# A minibinder against an actinomycete polyketide cyclase family protein

The target was a polyketide cyclase/dehydrase/lipid transport protein from Actinomycetes: MIEVHTDLPGDVATVLDVSLDLDVERAAGRRHRVRPVPAGPGSRTSGRIGAGERVRWSLRLYGLVPLRHTTQILEVVEHAPGGGASFVDTMVSGAFASFRHEHLFEPLSPAPDGSPRTRSTDRMTWTSPLGPLGRLADALFVRRTLEGLLEDRNAEIARCLRA

The starting design was a 92-residue minibinder: RKGIRHRLTLEYDEEKDAYLLRLIVFDGDEDDDEEYEIEIYISAKNPAMQKVLDLFLRIVSKLDPNDENYDNGVKFYFAALQAAVDVLDAMQ

The two are predicted to dock like this:
Amino acid sequence: MIEVHTDLPGDVATVLDVSLDLDVERAAGRRHRVRPVPAGPGSRTSGRIGAGERVRWSLRLYGLVPLRHTTQILEVVEHAPGGGASFVDTMVSGAFASFRHEHLFEPLSPAPDGSPRTRSTDRMTWTSPLGPLGRLADALFVRRTLEGLLEDRNAEIARCLRA
Amino acid sequence: RKGIRHRLTLEYDEEKDAYLLRLIVFDGDEDDDEEYEIEIYISAKNPAMQKVLDLFLRIVSKLDPNDENYDNGVKFYFAALQAAVDVLDAMQ
Repeated sequence: MIEVHTDLPGDVATVLDVSLDLDVERAAGRRHRVRPVPAGPGSRTSGRIGAGERVRWSLRLYGLVPLRHTTQILEVVEHAPGGGASFVDTMVSGAFASFRHEHLFEPLSPAPDGSPRTRSTDRMTWTSPLGPLGRLADALFVRRTLEGLLEDRNAEIARCLRA
Repeated sequence: RKGIRHRLTLEYDEEKDAYLLRLIVFDGDEDDDEEYEIEIYISAKNPAMQKVLDLFLRIVSKLDPNDENYDNGVKFYFAALQAAVDVLDAMQ
């Protein structure tokens, strides 16, 4: 499991909106060559996604092996004004035995200039295919890659929020 | 089924004294109609590399070809093998 906390400028609603934007995800994934691709008629590869939507991803395992990975947003929860928010995405199809990414957003005390701030928490849980080689892959590259993707994603979200 | 398909081959290269494992991925989707070939050389003289190759072969042989995740499983383990070989190569 990976858990990352990132303090971001903006209120919860704004941070949530940027976090659901496929154009932000595309920019964030460029370094690792992760990008949304069409999943079929009527699927989107840009703009904001919501509950129940599926996204097909083109990616390269270990930077080499081409693979398609499909995620689905299970739920988007937004509490009353001034409260938190969350959404969860899970793997529908991919190389893992299981994959789940929880996104949690909590309001923080405002910045010294009074502007709103939000704590974003990414909680990522996965199970690689069983066996010693799967455990070795987790130790060697999977965790590091997922951490790097989260870093790039949070950096791009922050950049969009400052612009 | 549409999308990425694969072929996996293993042969011995006498000139390099190494096993050559190839993963050939056929991407017939709308982006392109290209064949990707990825190669791992596993030194026959490196016992640790031979153990990781044997582990890979045993795992892949147990995967169910009728499983909807079969192709992705083979690709995952191939990437894992490349990562292990890279570490072992750097240690030598």

The site was largely hydrophobic, with target L61 to L67 on one side and P129 to V142 on the other. The binder's helix 2 lay between them, while helix 1 leaned on target L133. The binder's strands covered target V65 and P66, and an acidic loop paired with target R56 and R68. All structures and outcomes here were computed, and no affinity was measured.

## The contact face of helix 2

The first mutant, K75W, put a bulky indole in place of a lysine that lay against target V65 and L67. The short version: likely much worse binding than the start. The model could not place this mutant with confidence, so I can only suggest that a slim, flexible chain fitted where a rigid ring did not.

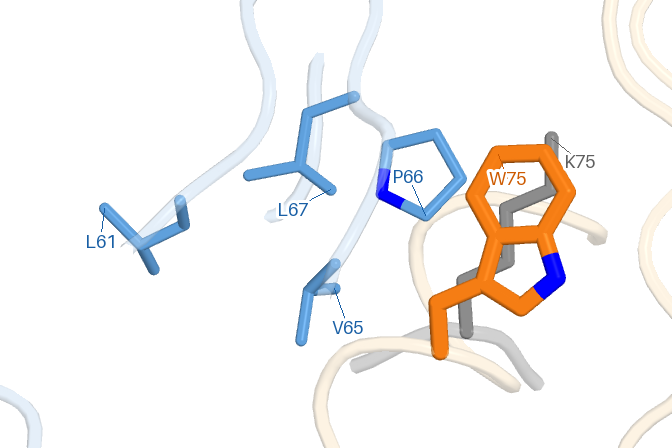
K75W beside target L61, V65, P66 and L67, with the old side chain gray, the new one orange and target residues blue. In every panel, a dashed line is a polar contact in that particular model; only those that persist from model to model count as bonds in the text.

D86P replaced an aspartate that rested on target Y62 and hydrogen-bonded to it. The predicted verdict was strongly destabilizing for binding, and no reliable pose emerged. Proline cannot make that hydrogen bond and lacks the backbone NH a helix uses, so either loss could have mattered.

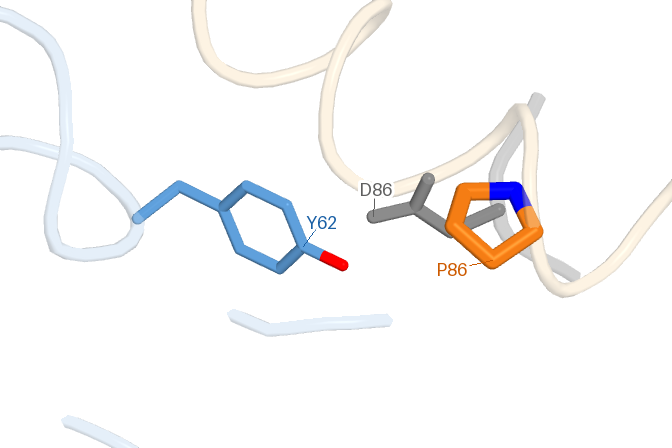
D86P near target Y62, with the mutant laid onto the earlier design's pose.

F76H changed a phenylalanine nestled among target A95, S128, P129, G134, A137 and V142. Following this mutation, the complex showed severely impaired predicted binding, leaving the start as the working design. The mutant's placement was uncertain, but a smaller, polar imidazole would probably fill this mostly nonpolar pocket poorly.

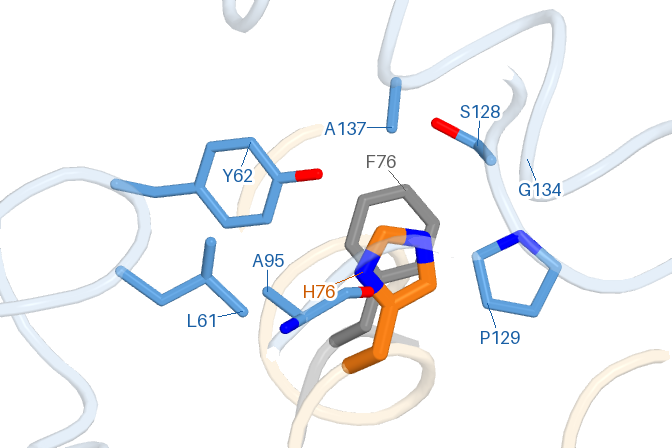
F76H among target L61, Y62, A95, S128, P129, G134 and A137.

## Helix 1 and the target's P129 to L133 stretch

I59E introduced a charge where a helix 1 isoleucine touched target L133. In short, binding was likely much better, and this became the working design. The glutamate still touched L133, while a few contacts elsewhere disappeared, including the hydrogen bond from binder Y77 to the target P129 backbone. The contacts do not explain the gain, though a partly exposed position might prefer a side chain with a polar tip.

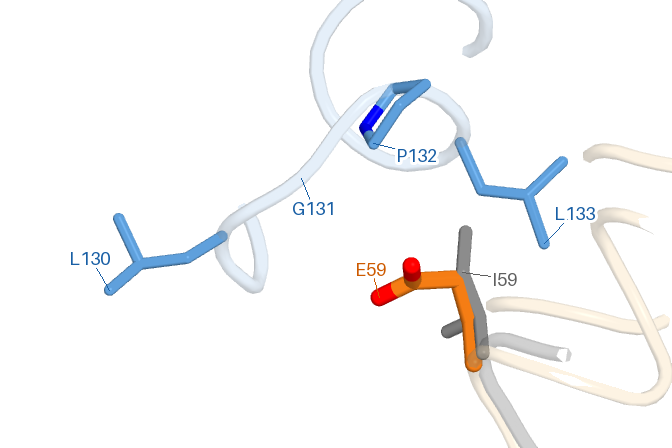
I59E beside target L130, G131, P132 and L133.

F56Y added a hydroxyl to another binder residue leaning on target L133. The computed verdict was neutral for binding, and F56 was kept. Tyrosine held the same contact and binder A80 regained its own with L133, which suggests that either ring could serve.

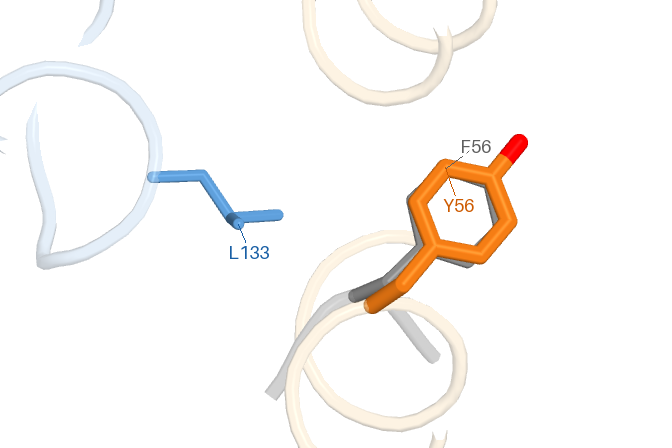
F56Y next to target L133.

E59L exchanged the new glutamate, still against target L133, for leucine. With this change, the modelled complex showed impaired binding, so E59 stayed. Leucine also reached L133, but binder L55 lost target P132 and binder F56 lost L133, even as binder F76 gained neighbours. With both isoleucine and leucine behind glutamate, hydrophobicity alone did not seem to be what this position needed.

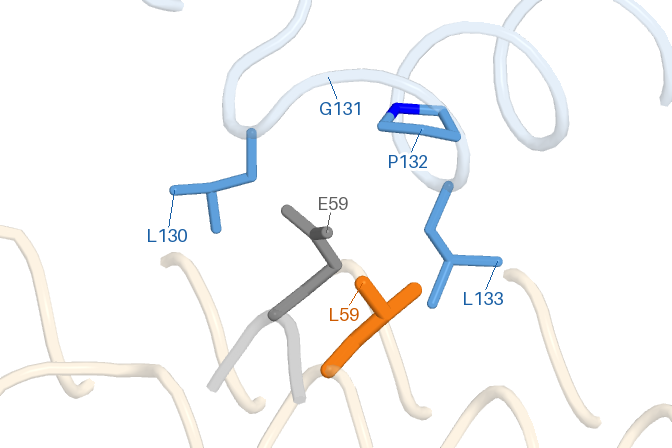
E59L beside target L130, G131, P132 and L133.

G73R placed a long side chain on helix 2, where glycine had made no lasting target contact. The upshot was likely better binding, and the working design became I59E/G73R. The arginine lay against target P129, and binder F76, A80 and A84 picked up target A95, L133 and L136, respectively. Both the added reach and a steadier helix may have helped.

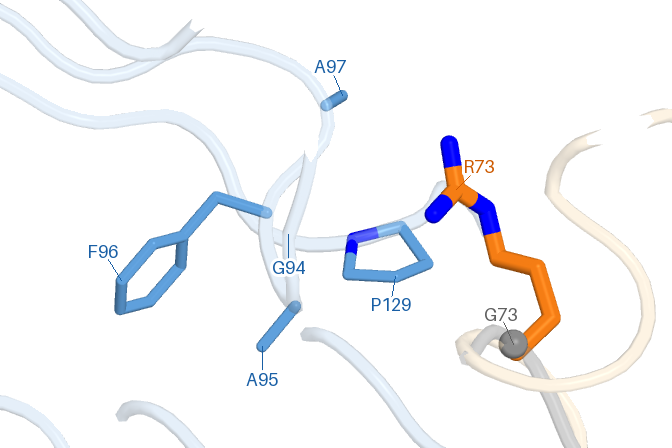
G73R with target G94, A95, F96, A97 and P129.

## The helix 2 alanines and the acidic loop

A83L enlarged an alanine tucked against target Y62, L140 and F141. It was predicted to be strongly destabilizing for binding and was dropped. Leucine kept those neighbours, but binder I38 and Q82 lost target L64, and binder A84 lost target L136. Despite new contacts at the start of the helix, I suspect the extra bulk disturbed a close fit.

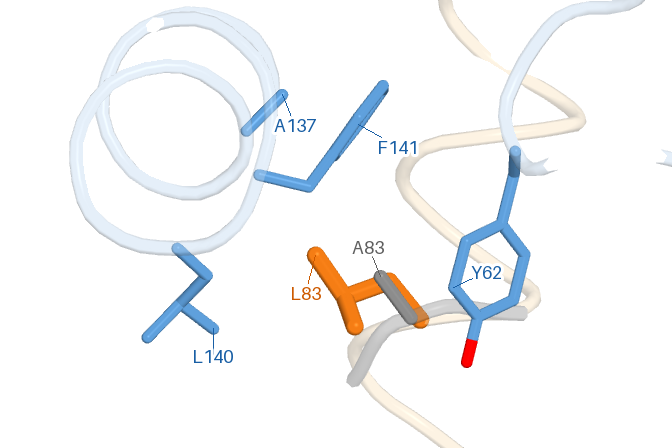
A83L among target Y62, A137, L140 and F141.

D31Q removed a charge from a binder loop position with no persistent target partner. Afterwards, the complex showed essentially unchanged predicted binding, and D31 remained. Glutamine found no partner either, presumably because the position lay too far from the target.

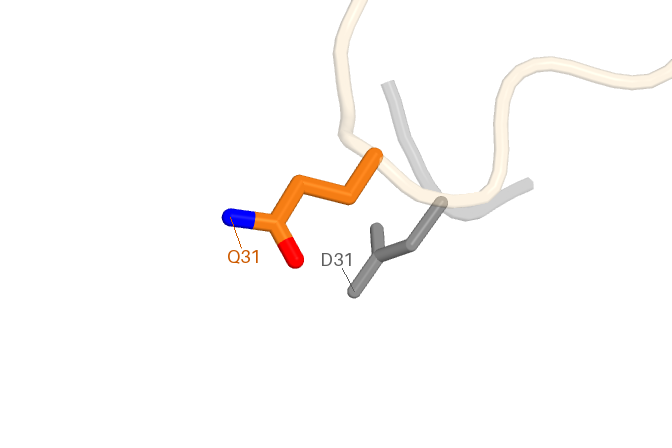
D31Q, with no target residue close enough to be drawn.

A79Y put an aromatic ring where a helix 2 alanine met target L61. The short version: likely far worse binding, so the alanine stayed. Tyrosine touched target R60, L61, Y62, V65, L67 and F141 and hydrogen-bonded to the L61 and V65 backbones. However, binder F76 lost target G134 and binder Q82 lost target L64. The ring's many contacts may have reflected crowding more than a good fit.

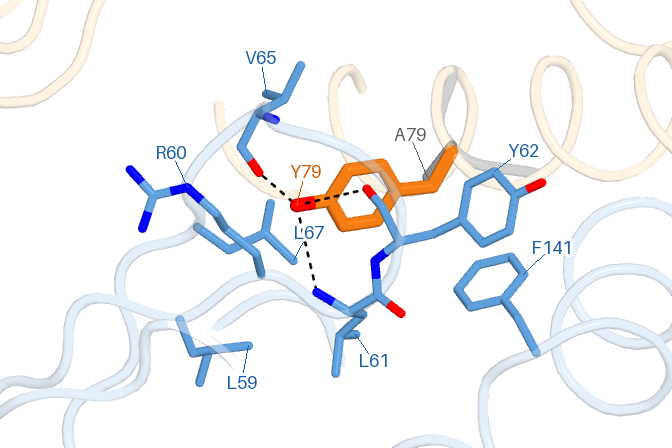
A79Y among target L59, R60, L61, Y62, V65, L67 and F141.

## The early turns of helix 2

N72Q lengthened an asparagine that touched target L67 and G94 and hydrogen-bonded to the G94 backbone. The modelled verdict was neutral for binding, and N72 was retained. Glutamine bonded to the target R68 backbone instead, while binder N69 took up the bond to G94. This looked like an even trade.

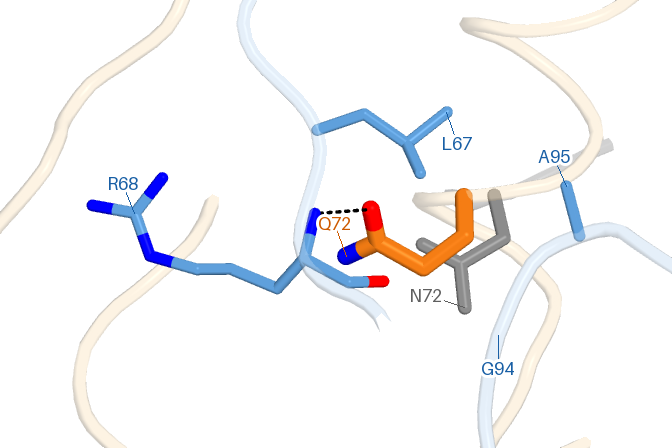
N72Q beside target L67, R68, G94 and A95.

Y77G removed a ring that lay on target P129 and L133, along with its hydrogen bond to the target L130 backbone. Following this mutation, the complex showed greatly improved predicted binding, and the working design became I59E/G73R/Y77G. Glycine only grazed L130 and L133, but binder E59 shifted from L133 to L130, binder L63 joined it there, and binder N69 hydrogen-bonded to target S93. My reading is that the tyrosine had kept the target loop from settling against the binder.

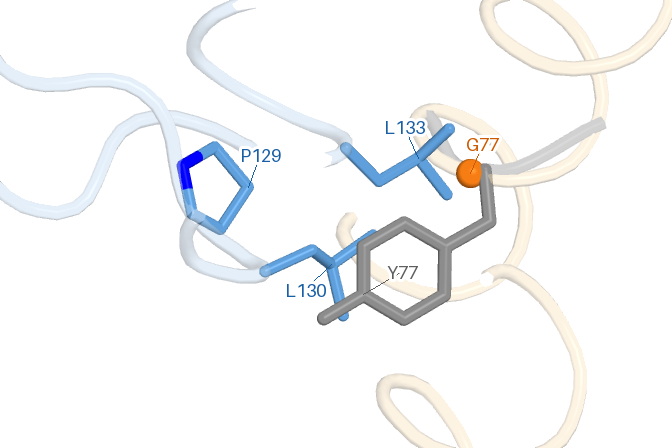
Y77G with target P129, L130 and L133.

## The rim of the interface

D33W put a large aromatic at a binder loop position that had no stable contact with the target. In brief, there was likely no change in binding, and it was not adopted. Binder D27 gained a contact with target P66, but the tryptophan itself apparently had nothing to settle against.

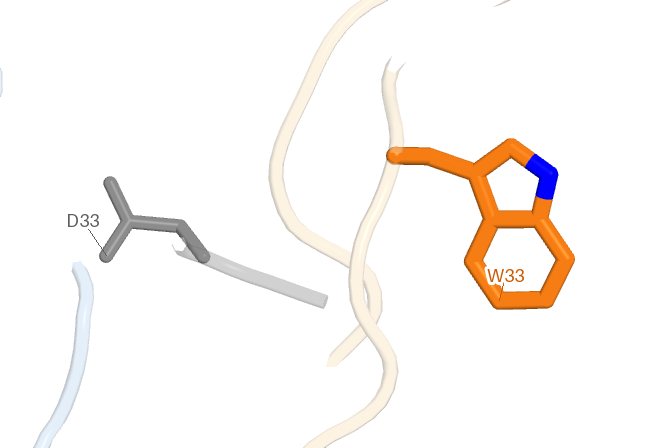
D33W, with the old binder laid onto the new pose and no target residue near enough to draw.

V60L extended a helix 1 valine that only brushed target L130. The prediction was neutral for binding, so V60 stayed. Leucine did make firmer contact with L130, but perhaps buried too little extra surface to matter.

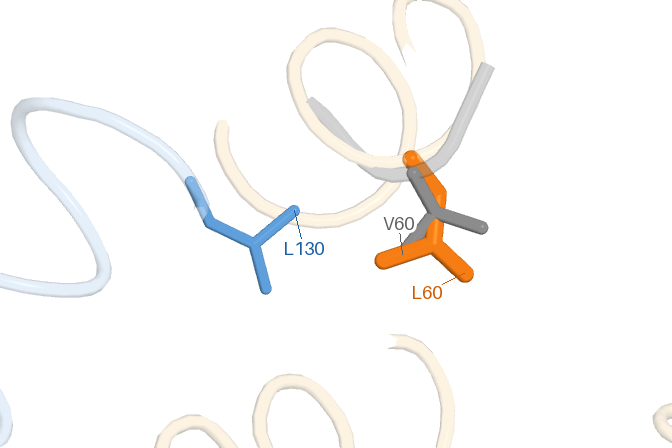
V60L next to target L130.

Y36D replaced a strand 3 tyrosine that rested on target R60 and P66 and hydrogen-bonded to R60. After the swap, the complex showed about the same computed binding, and Y36 was kept. Aspartate formed a salt bridge with R60, which plausibly offset the lost packing.

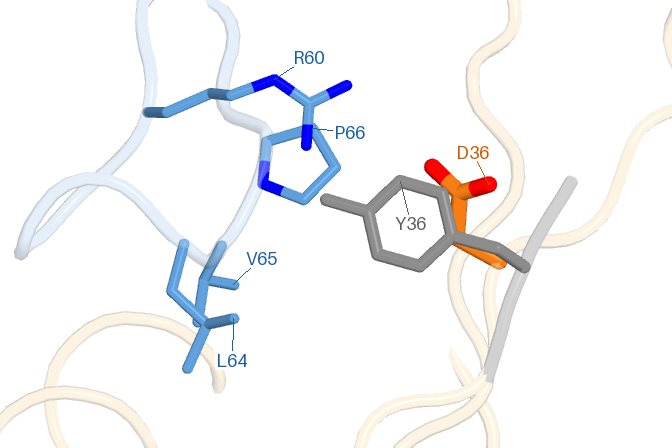
Y36D with target R60, L64, V65 and P66.

E30D shortened a binder loop glutamate that formed a salt bridge with target R35. The short version: likely no change in binding, and E30 remained. Aspartate lost that bridge, while binder D27 gained one with target R60. Either the new pair compensated, or such peripheral charge pairs contributed little.

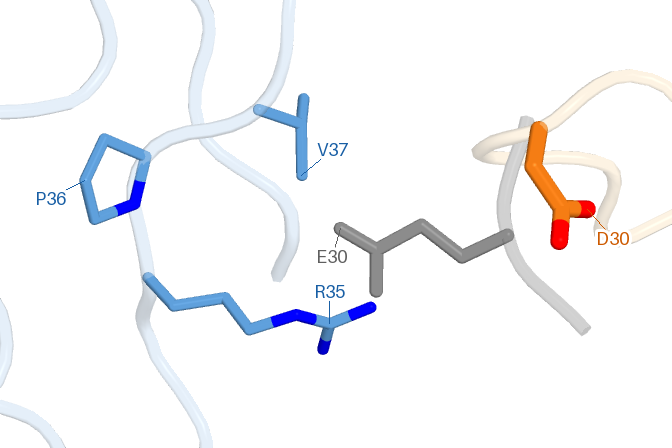
E30D near target R35, P36 and V37.

## What this target wants from a binder

The best design overall was I59E/G73R/Y77G, with a confidently modelled interface and far better predicted binding than the start: RKGIRHRLTLEYDEEKDAYLLRLIVFDGDEDDDEEYEIEIYISAKNPAMQKVLDLFLREVSKLDPNDENYDNRVKFGFAALQAAVDVLDAMQ

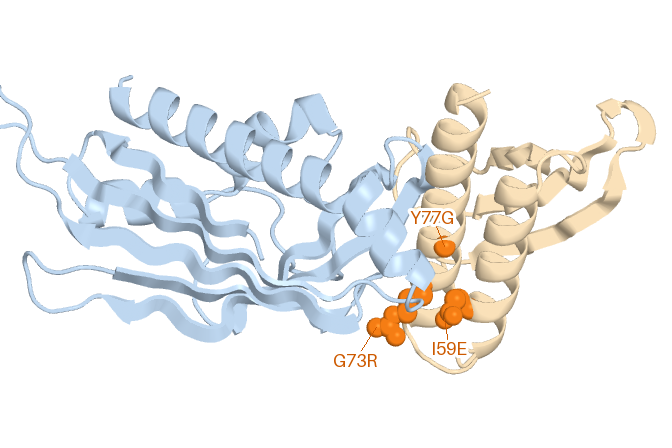
The whole final complex, with the target pale blue, the binder pale orange and the side chains that differ from the start as orange spheres.

The predictions favored a closely seated helix 2. On the binder, that meant phenylalanine at 76 for the pocket around target P129, A137 and V142, and small alanines at 79 and 83 against target L61 and Y62. It also meant a slender lysine at 75 along target V65 and L67, and an aspartate at 86 to hydrogen-bond with target Y62.

Around the target's P129 to L133 stretch, they favored glutamate over isoleucine or leucine at binder 59, glycine over tyrosine at 77, and arginine at 73, which in the final model also hydrogen-bonded to the target A95 and F96 backbones. Binder positions 30, 31, 33, 36, 56, 60 and 72 each tolerated the one substitution tried, without benefit.

The predictions argued against added bulk at binder 75, 79 or 83, histidine at 76 and proline at 86. On this surface, leaving room for the helix to fit appeared to matter more than adding contacts.